# Fitting a nanobody to an HPt domain-containing protein

The target was an HPt domain-containing protein from Sphingomonadales, represented by this sequence: MDDRLAHLRARFIARCRAELAIIEADDISDQDLQHIVHRIAGMAGTVGLKELGIAAAHLEEALRRGDRIAATRLAFLEALRTITSDNS

The binder was a nanobody, which began as: EVQLVESGGGVVQPGGSLRLSCAASGFTIDDYAMSWVRQAPGKGPEWVSSIVWWLGEKLYADSVKGRFTISRDNSKNTLYLQMNSLRPEDTALYYCARDIGVALLTGGELSGAHSSQGTLVTVSS

Predicted structure:
């Protein structure tokens, strides 16, 4: 039973690492970013990554409003880098 | 507004089958962890199954593995639980939740999860 949560969290972090690479590549559209951010915002709290979830929700709102995207994008990327670092 | 509406419960004989549905509105189920949870008479809630579509994960409690199948229909924004080889101990109120389910670790906090009244499954001869 503990293995299932550990497995799910590891899968989520691995997906986040892949998404970080996509986001850091040039030319990602706002639409593609919105999709990635939406999924992370919906899942992060569930797997115990509360700060990532908050940063994702802020960026999701910024994308919806068309306002403060650069600042919230930076905060979101820092949160992603924190949880995807290789210090396990 | 987030809503979850369950259906498909009923009375069935041991060995029978039922398919439960959970119609979701206010969000896209493919973007969240979705779970089935059941509560037998006089017992606490028990996690049954979860699906995290965009991670490619389906999870089952040991008590139902091999008998139950979780799935979803993208076009109807609906979560399903196919229950085969039903046993009297599967008798419970079944409900869906937008959460991985506290059942993975118990004692965790559920925030933002929404479920409705549930649908009753009775397995008896």
């Amino acid at each position: 039973m503990d293995d299932r949560l550990a497995h799910l969290r590891a899968r989520f972090i691995a997906r986040c690492r892949a998404e970080l690479a996509i986001i850091e590549a040039d030319d990602i559209s706002d639409q593609d970013l919105q999709h990635i951010v939406h999924r992370i915002a919906g899942m992060a709290g569930t797997v115990g990554l509360k700060e990532l979830g908050i940063a994702a929700a802020h960026l999701e709102e910024a994308l919806r409003r068309g306002d403060r995207i650069a600042a919230t994008r930076l905060a979101f990327l820092e949160a992603l880098r924190t949880i995807t670092s290789d210090n396990s | 507004e987030v809503q979850l509406v369950e259906s498909g419960g009923g009375v069935v004989q041991p060995g029978g089958s039922l398919r439960l549905s959970c119609a979701a509105s206010g969000f896209t189920i493919d973007d969240y962890a979705m779970s089935w949870v059941r509560q037998a008479p006089g017992k606490g809630p028990e996690w049954v199954s979860s699906i995290v579509w965009w991670l490619g994960e389906k999870l089952y409690a040991d008590s139902v593995k091999g008998r139950f199948t979780i799935s979803r229909d993208n076009s109807k924004n609906t979560l399903y639980l196919q229950m085969n080889s039903l046993r009297p101990e599967d008798t419970a109120l079944y409900y869906c939740a937008r959460d991985i389910g506290v059942a993975l670790l118990t004692g965790g906090e559920l925030s933002g999860a929404h479920s409705s009244q549930g649908t009753l499954v009775t397995v008896s001869s």

Every structure and binding outcome here was estimated by computation, and none was measured. Residues are numbered sequentially along each chain, without an antibody numbering scheme.

The site was a mostly helical surface where the target's hydrophobic L5, L8, F12 and M43 lay among arginines and histidines. From the binder's second hypervariable loop, CDR2, V52 rested on target L8 and M43, W54 lay against target F12, R15, R39 and M43, and L55 met target F12 and R15. Nearby, binder E57 formed a salt bridge with target R11. In CDR1, binder D31 paired with target R39, and in CDR3, binder L105 reached target L5.

Each step made substitutions in the best design so far, the incumbent, and was judged against it.

## 1. Positions 33 and 102

Changing A to L at position 33 and V to A at position 102 was predicted to help binding, and the pair entered the incumbent. Binder A33 had rested on target M43, whereas the larger leucine grazed L8, M43 and T46. Binder V102 had lacked a steady partner, while alanine brushed target L5 and T46. A backbone hydrogen bond to target R4 also passed from binder Y60 to L105. Neither substitution could be credited alone.

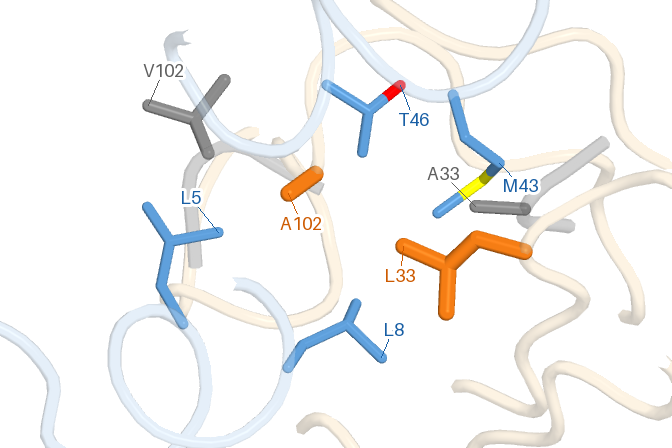
A to L at position 33 and V to A at position 102, with old side chains gray, new ones orange, and target L5, L8, M43 and T46 blue. Each close-up shows one of several predicted models, with close polar atoms joined by dashes; a bond that most other predictions lack is treated as absent in the text.

## 2. Position 106

For T to I at position 106, computed binding was about unchanged, so the incumbent stayed. This CDR3 threonine had leaned on target L5, and isoleucine leaned on target M1 instead. Binder L33 and A102 settled against target M43 and L5 respectively, while binder L105 lost its packing with target R4. The gains and losses may have cancelled.

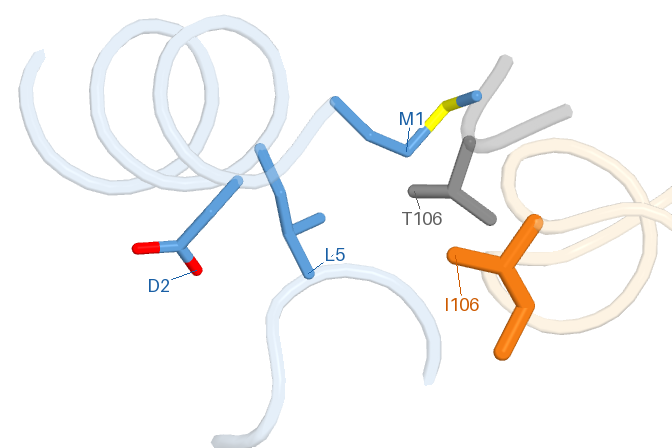
T to I at position 106, beside target M1, D2 and L5.

## 3. Position 57

With E to Q at position 57, affinity was expected to fall steeply, and the substitution was dropped. The glutamate had touched target L8, hydrogen-bonded to H7 and formed a salt bridge with R11. Glutamine has a similar shape without the charge, but the variant could not be placed reliably on the target, so the cause stayed unclear.

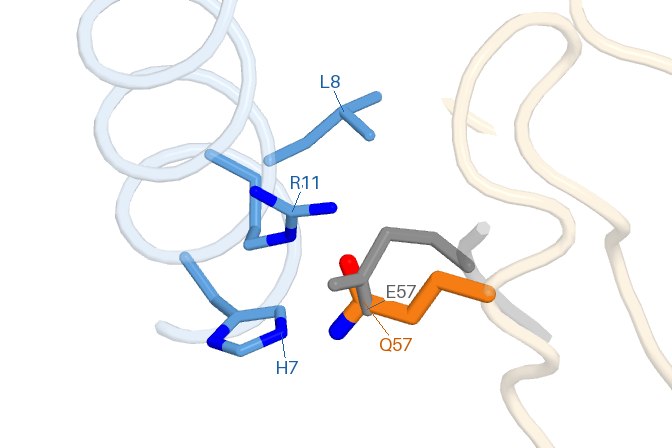
E to Q at position 57, laid onto the earlier design's pose with target H7, L8 and R11.

## 4. Position 101

The change from G to L at position 101 was modelled as roughly neutral for binding and was not kept. In CDR3, glycine had skimmed target T46, and leucine only skimmed target L8. Binder Y60 regained its backbone hydrogen bond to target R4, but binder L105 and T106 lost contacts with target R4 and L5. The added bulk seemed to rearrange contacts without net benefit.

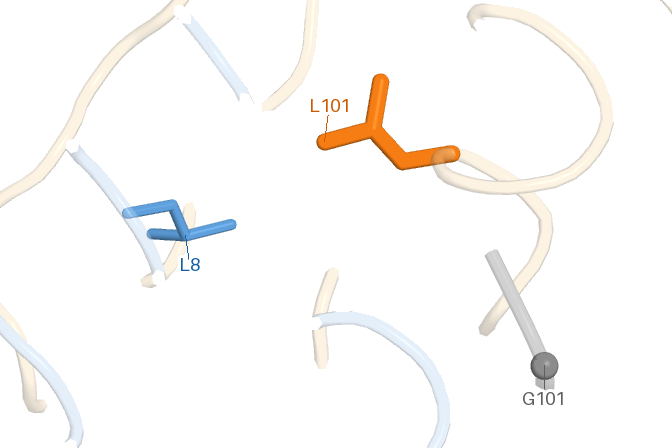
G to L at position 101 near target L8, with the old binder laid onto the new pose.

## 5. Positions 52 and 55

For V to T at position 52 with L to H at position 55, predicted binding was far weaker than the incumbent's. The valine had sat against target L8 and M43. The leucine had met target F12 and R15, with a backbone hydrogen bond to R11. No dependable pose emerged for the variant. Both substitutions added polarity at a largely hydrophobic patch, a plausible cost that could not be divided between them.

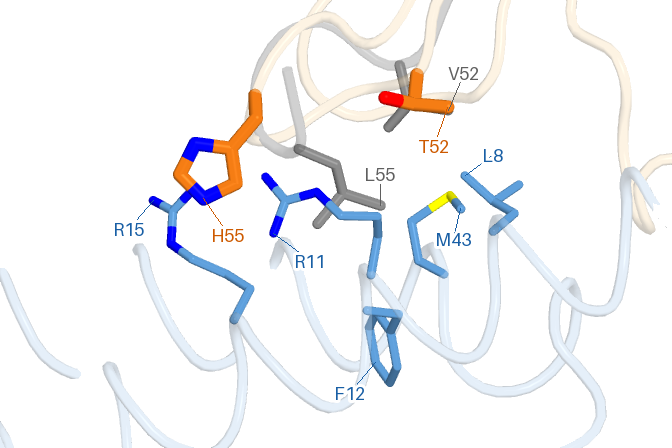
V to T at position 52 and L to H at position 55, overlaid on the earlier pose with target L8, R11, F12, R15 and M43.

## 6. Positions 54 and 57

When the binder carried W to F at position 54 and E to V at position 57, its computed affinity fell sharply. The tryptophan had spanned target F12, R15, R39 and M43, and the glutamate had engaged target H7, L8 and R11. With a ring shrunk, a charge removed and no trustworthy model of the complex, this step could not show which mattered.

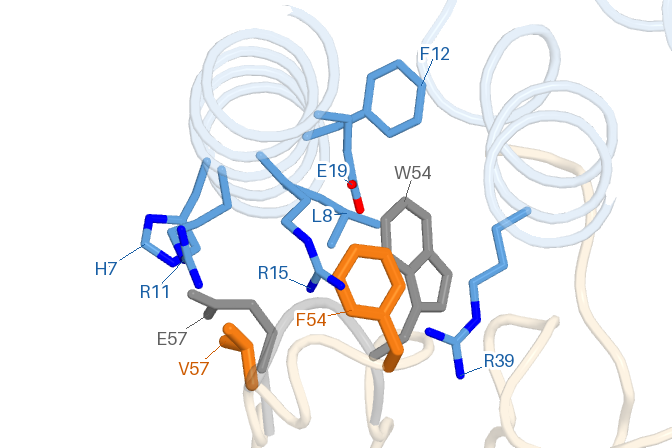
W to F at position 54 and E to V at position 57, set on the earlier pose with target H7, L8, R11, F12, R15 and R39.

## 7. Positions 31 and 55

Changing D to E at position 31 and L to F at position 55 was predicted to hurt binding badly. The aspartate had formed a salt bridge with target R39, and the leucine had nestled against target F12 and R15. Both replacements kept the general chemistry but added size, so a poorer fit was possible, although the variant's placement was too uncertain to tell.

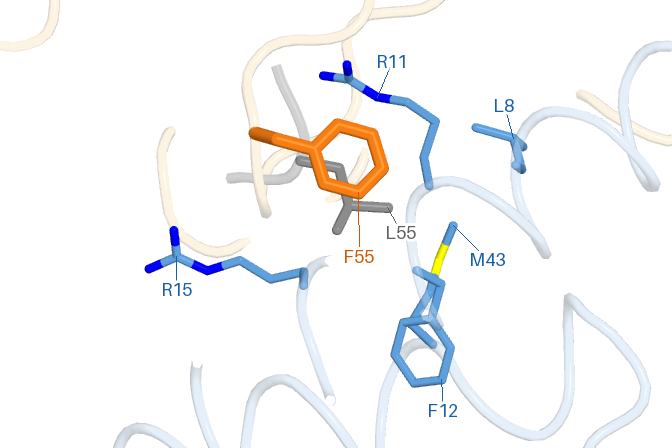
L to F at position 55, with target L8, R11, F12, R15 and M43.

## 8. Position 59

For L to R at position 59, the prediction was much weaker binding, and the incumbent stood. This leucine, just past CDR2, had only grazed target H7, and the arginine variant found no convincing pose. So faint a contact hardly explained the loss. One possibility was repulsion between the new positive charge and the target's arginine-rich surface.

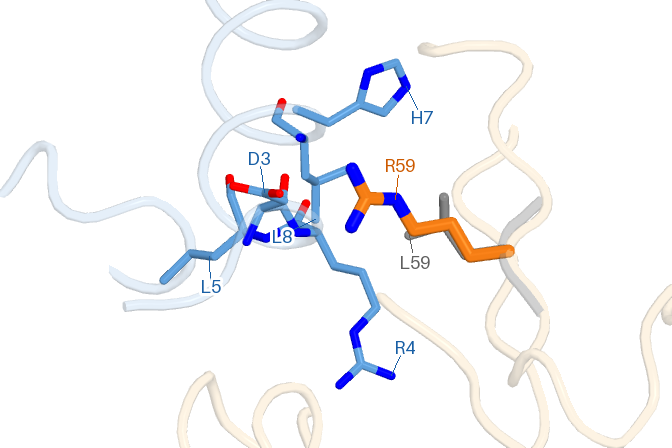
L to R at position 59, laid onto the earlier pose with target D3, R4, L5, H7 and L8.

## 9. Position 55

With L to R at position 55, affinity was expected to drop a long way. Leucine had offered a compact, nonpolar surface to target F12 and R15. Arginine could not be positioned with confidence, but a long, positive side chain would probably suit neither that aromatic ring nor the neighbouring target R11 and R15.

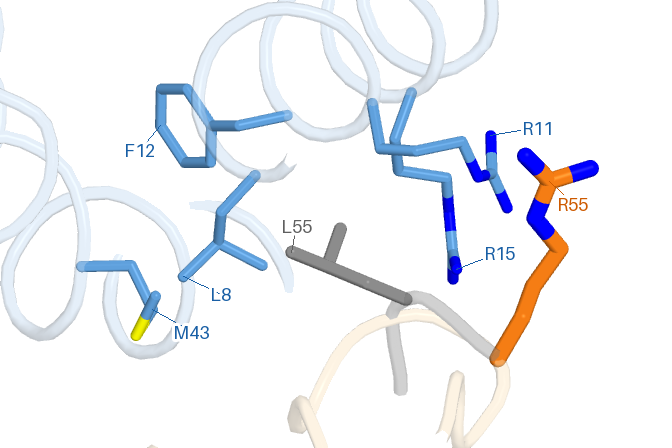
L to R at position 55, overlaid on the earlier pose with target L8, R11, F12, R15 and M43.

## 10. Position 102

The change from A to N at position 102 was computed to be about neutral for binding and was left behind. Alanine had lightly touched target L5 and T46, while asparagine sat firmly against T46. Binder L33 gained packing on target M43, but binder L105 and T106 lost contacts with target R4 and L5. Again, CDR3 appeared to trade one contact for another.

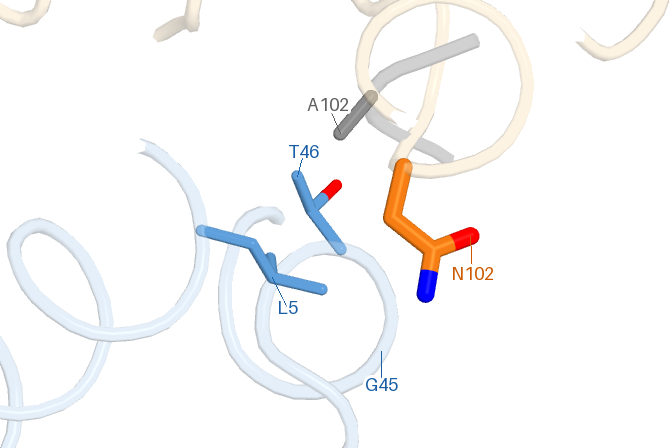
A to N at position 102, beside target L5, G45 and T46.

## 11. Position 28

For T to D at position 28, predicted binding improved, and this variant became the incumbent. Neither residue at this CDR1 position made a steady contact with the target, so contacts did not explain the gain. The negative charge might have complemented the target's arginines from a distance, or influenced the shape of the loop.

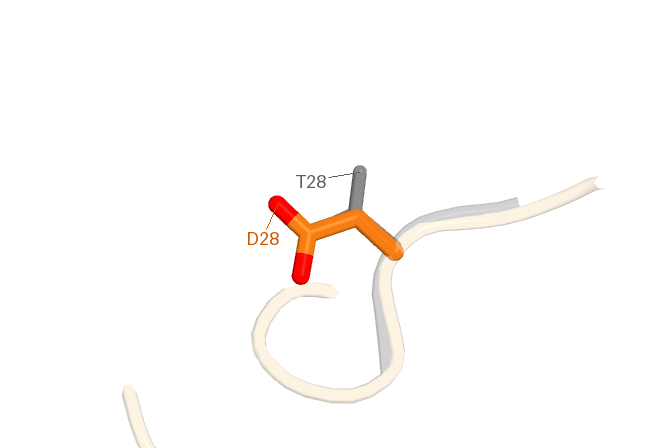
T to D at position 28, with no target residue close enough to be drawn.

## 12. Position 54

When the binder carried W to Y at position 54, its modelled affinity fell far below the new incumbent's. Tyrosine kept the backbone hydrogen bond to target R15 and still lay against R39 and M43, but it lost tryptophan's packing on target F12 and R15. The likely lesson was that a single ring could not cover what tryptophan's two fused rings had covered.

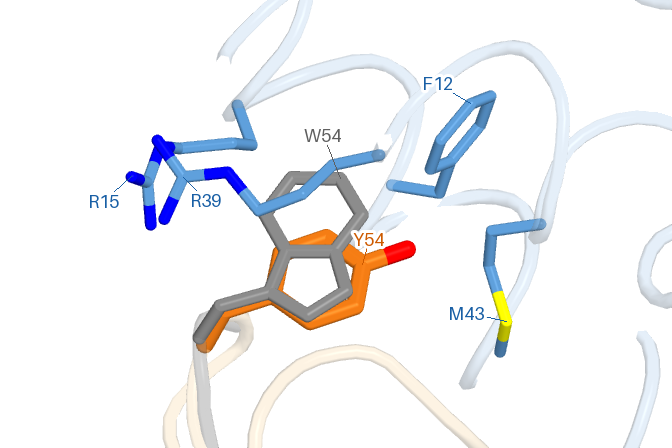
W to Y at position 54, among target F12, R15, R39 and M43.

## 13. Positions 54 and 57

Changing W to Q at position 54 and E to Y at position 57 was predicted to hurt binding severely. Glutamine removed the broad ring system lying between target F12 and R39, while tyrosine put a bulky ring where glutamate had met target H7, L8 and R11. No reliable pose resulted. Losing tryptophan was a reasonable suspect, but the two effects were not separated.

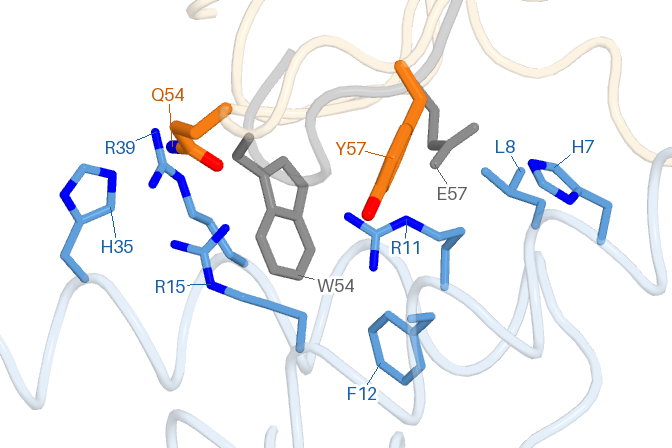
W to Q at position 54 and E to Y at position 57, set on the earlier pose with target H7, L8, R11, F12, R15 and R39.

## 14. Positions 30 and 52

For D to T at position 30 with V to D at position 52, computed binding was greatly weakened. Binder D30 had only brushed target R39, while binder V52 had rested on target M43. The variant's contacts were unresolved. Burying a carboxylate against methionine would probably be costly, although position 30 could also have contributed.

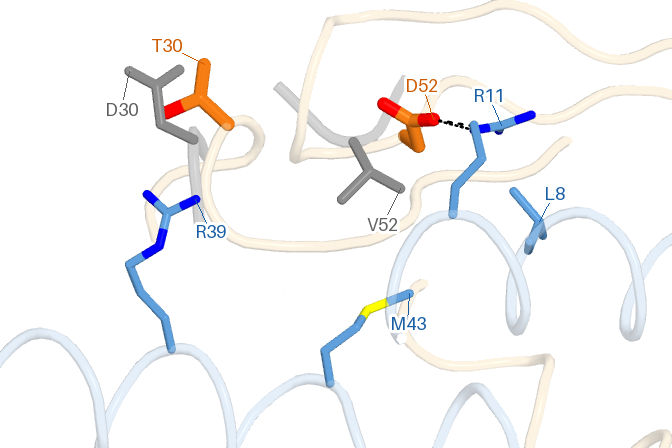
D to T at position 30 and V to D at position 52, with target L8, R11, R39 and M43.

## 15. Position 55

With L to Y at position 55, affinity was expected to fall heavily. Leucine had fitted against target F12 and R15, whereas tyrosine yielded no credible arrangement. Histidine, phenylalanine, arginine and tyrosine had now all appeared here in much poorer variants, the last two as lone substitutions. That suggested a space suited to leucine's size and aliphatic shape.

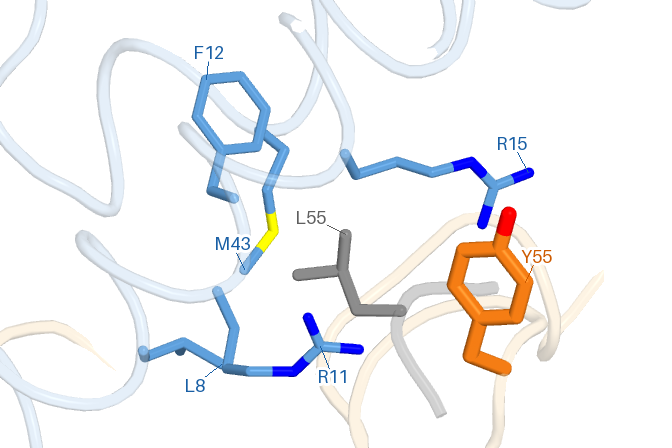
L to Y at position 55, laid onto the earlier pose with target L8, R11, F12, R15 and M43.

## 16. Position 57

The change from E to V at position 57 was predicted to help binding, and it joined the incumbent. Valine gave up the contacts with target H7 and the salt bridge with R11, yet still lay against target L8 and R11. The charge was thus dispensable, and a small nonpolar group perhaps suited this surface better than glutamate or glutamine. The result also pointed to phenylalanine at position 54 as the likelier problem in step 6.

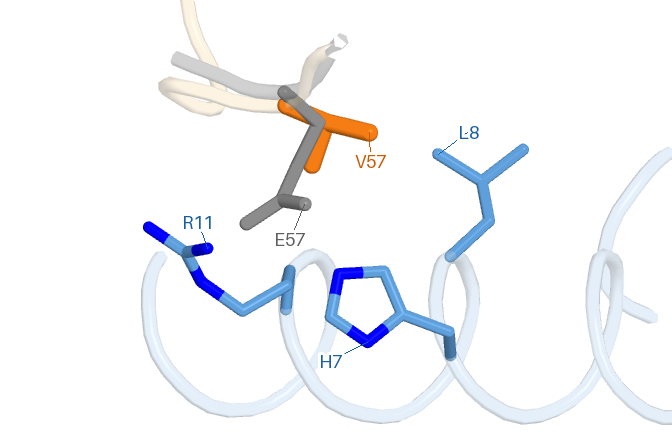
E to V at position 57, beside target H7, L8 and R11.

## 17. Positions 30 and 31

For D to R at position 30 with D to Q at position 31, modelled binding was far weaker than the incumbent's. Binder D30 had skimmed target R39. Binder D31 had hydrogen-bonded to target H35, leaned on H38 and formed a salt bridge with R39. The variant lacked a well-defined pose, but removing two negative charges and adding a positive one plausibly worked against this basic patch.

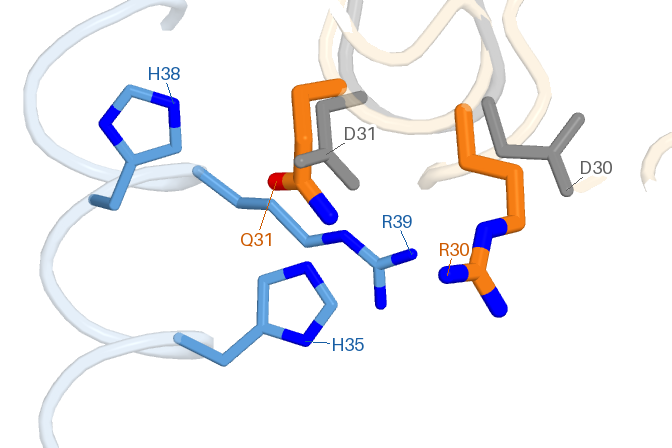
D to R at position 30 and D to Q at position 31, overlaid on the earlier pose with target H35, H38 and R39.

## 18. Position 31

When the binder carried D to Q at position 31 alone, its predicted affinity again fell sharply, and the incumbent held. Glutamine lost the hydrogen bond to target H35 and the salt bridge with R39, making only glancing contact with H38 and R39. This substitution sufficed for a large loss, probably because the site favored a short, negatively charged side chain.

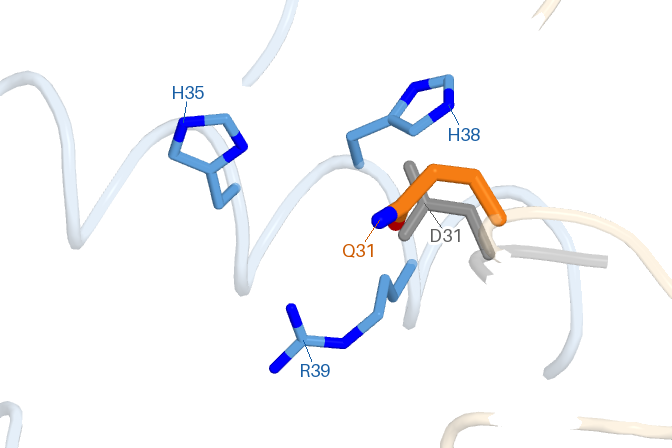
D to Q at position 31, with target H35, H38 and R39.

## The resulting design and what the target wanted

The best design carried A to L at position 33, V to A at position 102, T to D at position 28 and E to V at position 57. Its predicted binding was far better than the start's, and its interface was modelled with confidence.

Its sequence was: EVQLVESGGGVVQPGGSLRLSCAASGFDIDDYLMSWVRQAPGKGPEWVSSIVWWLGVKLYADSVKGRFTISRDNSKNTLYLQMNSLRPEDTALYYCARDIGAALLTGGELSGAHSSQGTLVTVSS

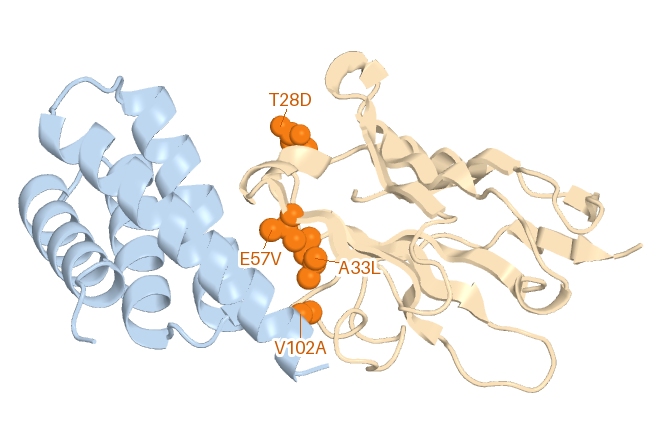
The whole final complex, with the target pale blue, the binder pale orange and the side chains that differ from the start as orange spheres.

The predictions favored a hydrophobic centre in the binder's CDR2: valine at 52 against target L8 and M43, tryptophan at 54 across target F12, R15, R39 and M43, and leucine at 55 against target F12 and R15. At binder position 57, a compact valine was preferred even over a salt-bridging glutamate. At position 31, by contrast, the predictions favored keeping the aspartate paired with target R39.

Around that centre, they favored aspartate at binder position 28, and leucine at 33 together with alanine at 102. Binder W47, L59 and L105 lay against target R4, and binder T106 against target M1 and L5. CDR3 was the forgiving region, where single substitutions at 101, 102 and 106 made little difference.

What the predictions argued against was a smaller side chain at binder position 54, an aromatic or positive one at 55, glutamine at 31 or 57, and arginine at 59. Polar residues at 52 also looked unwise, although they were tried only alongside other substitutions.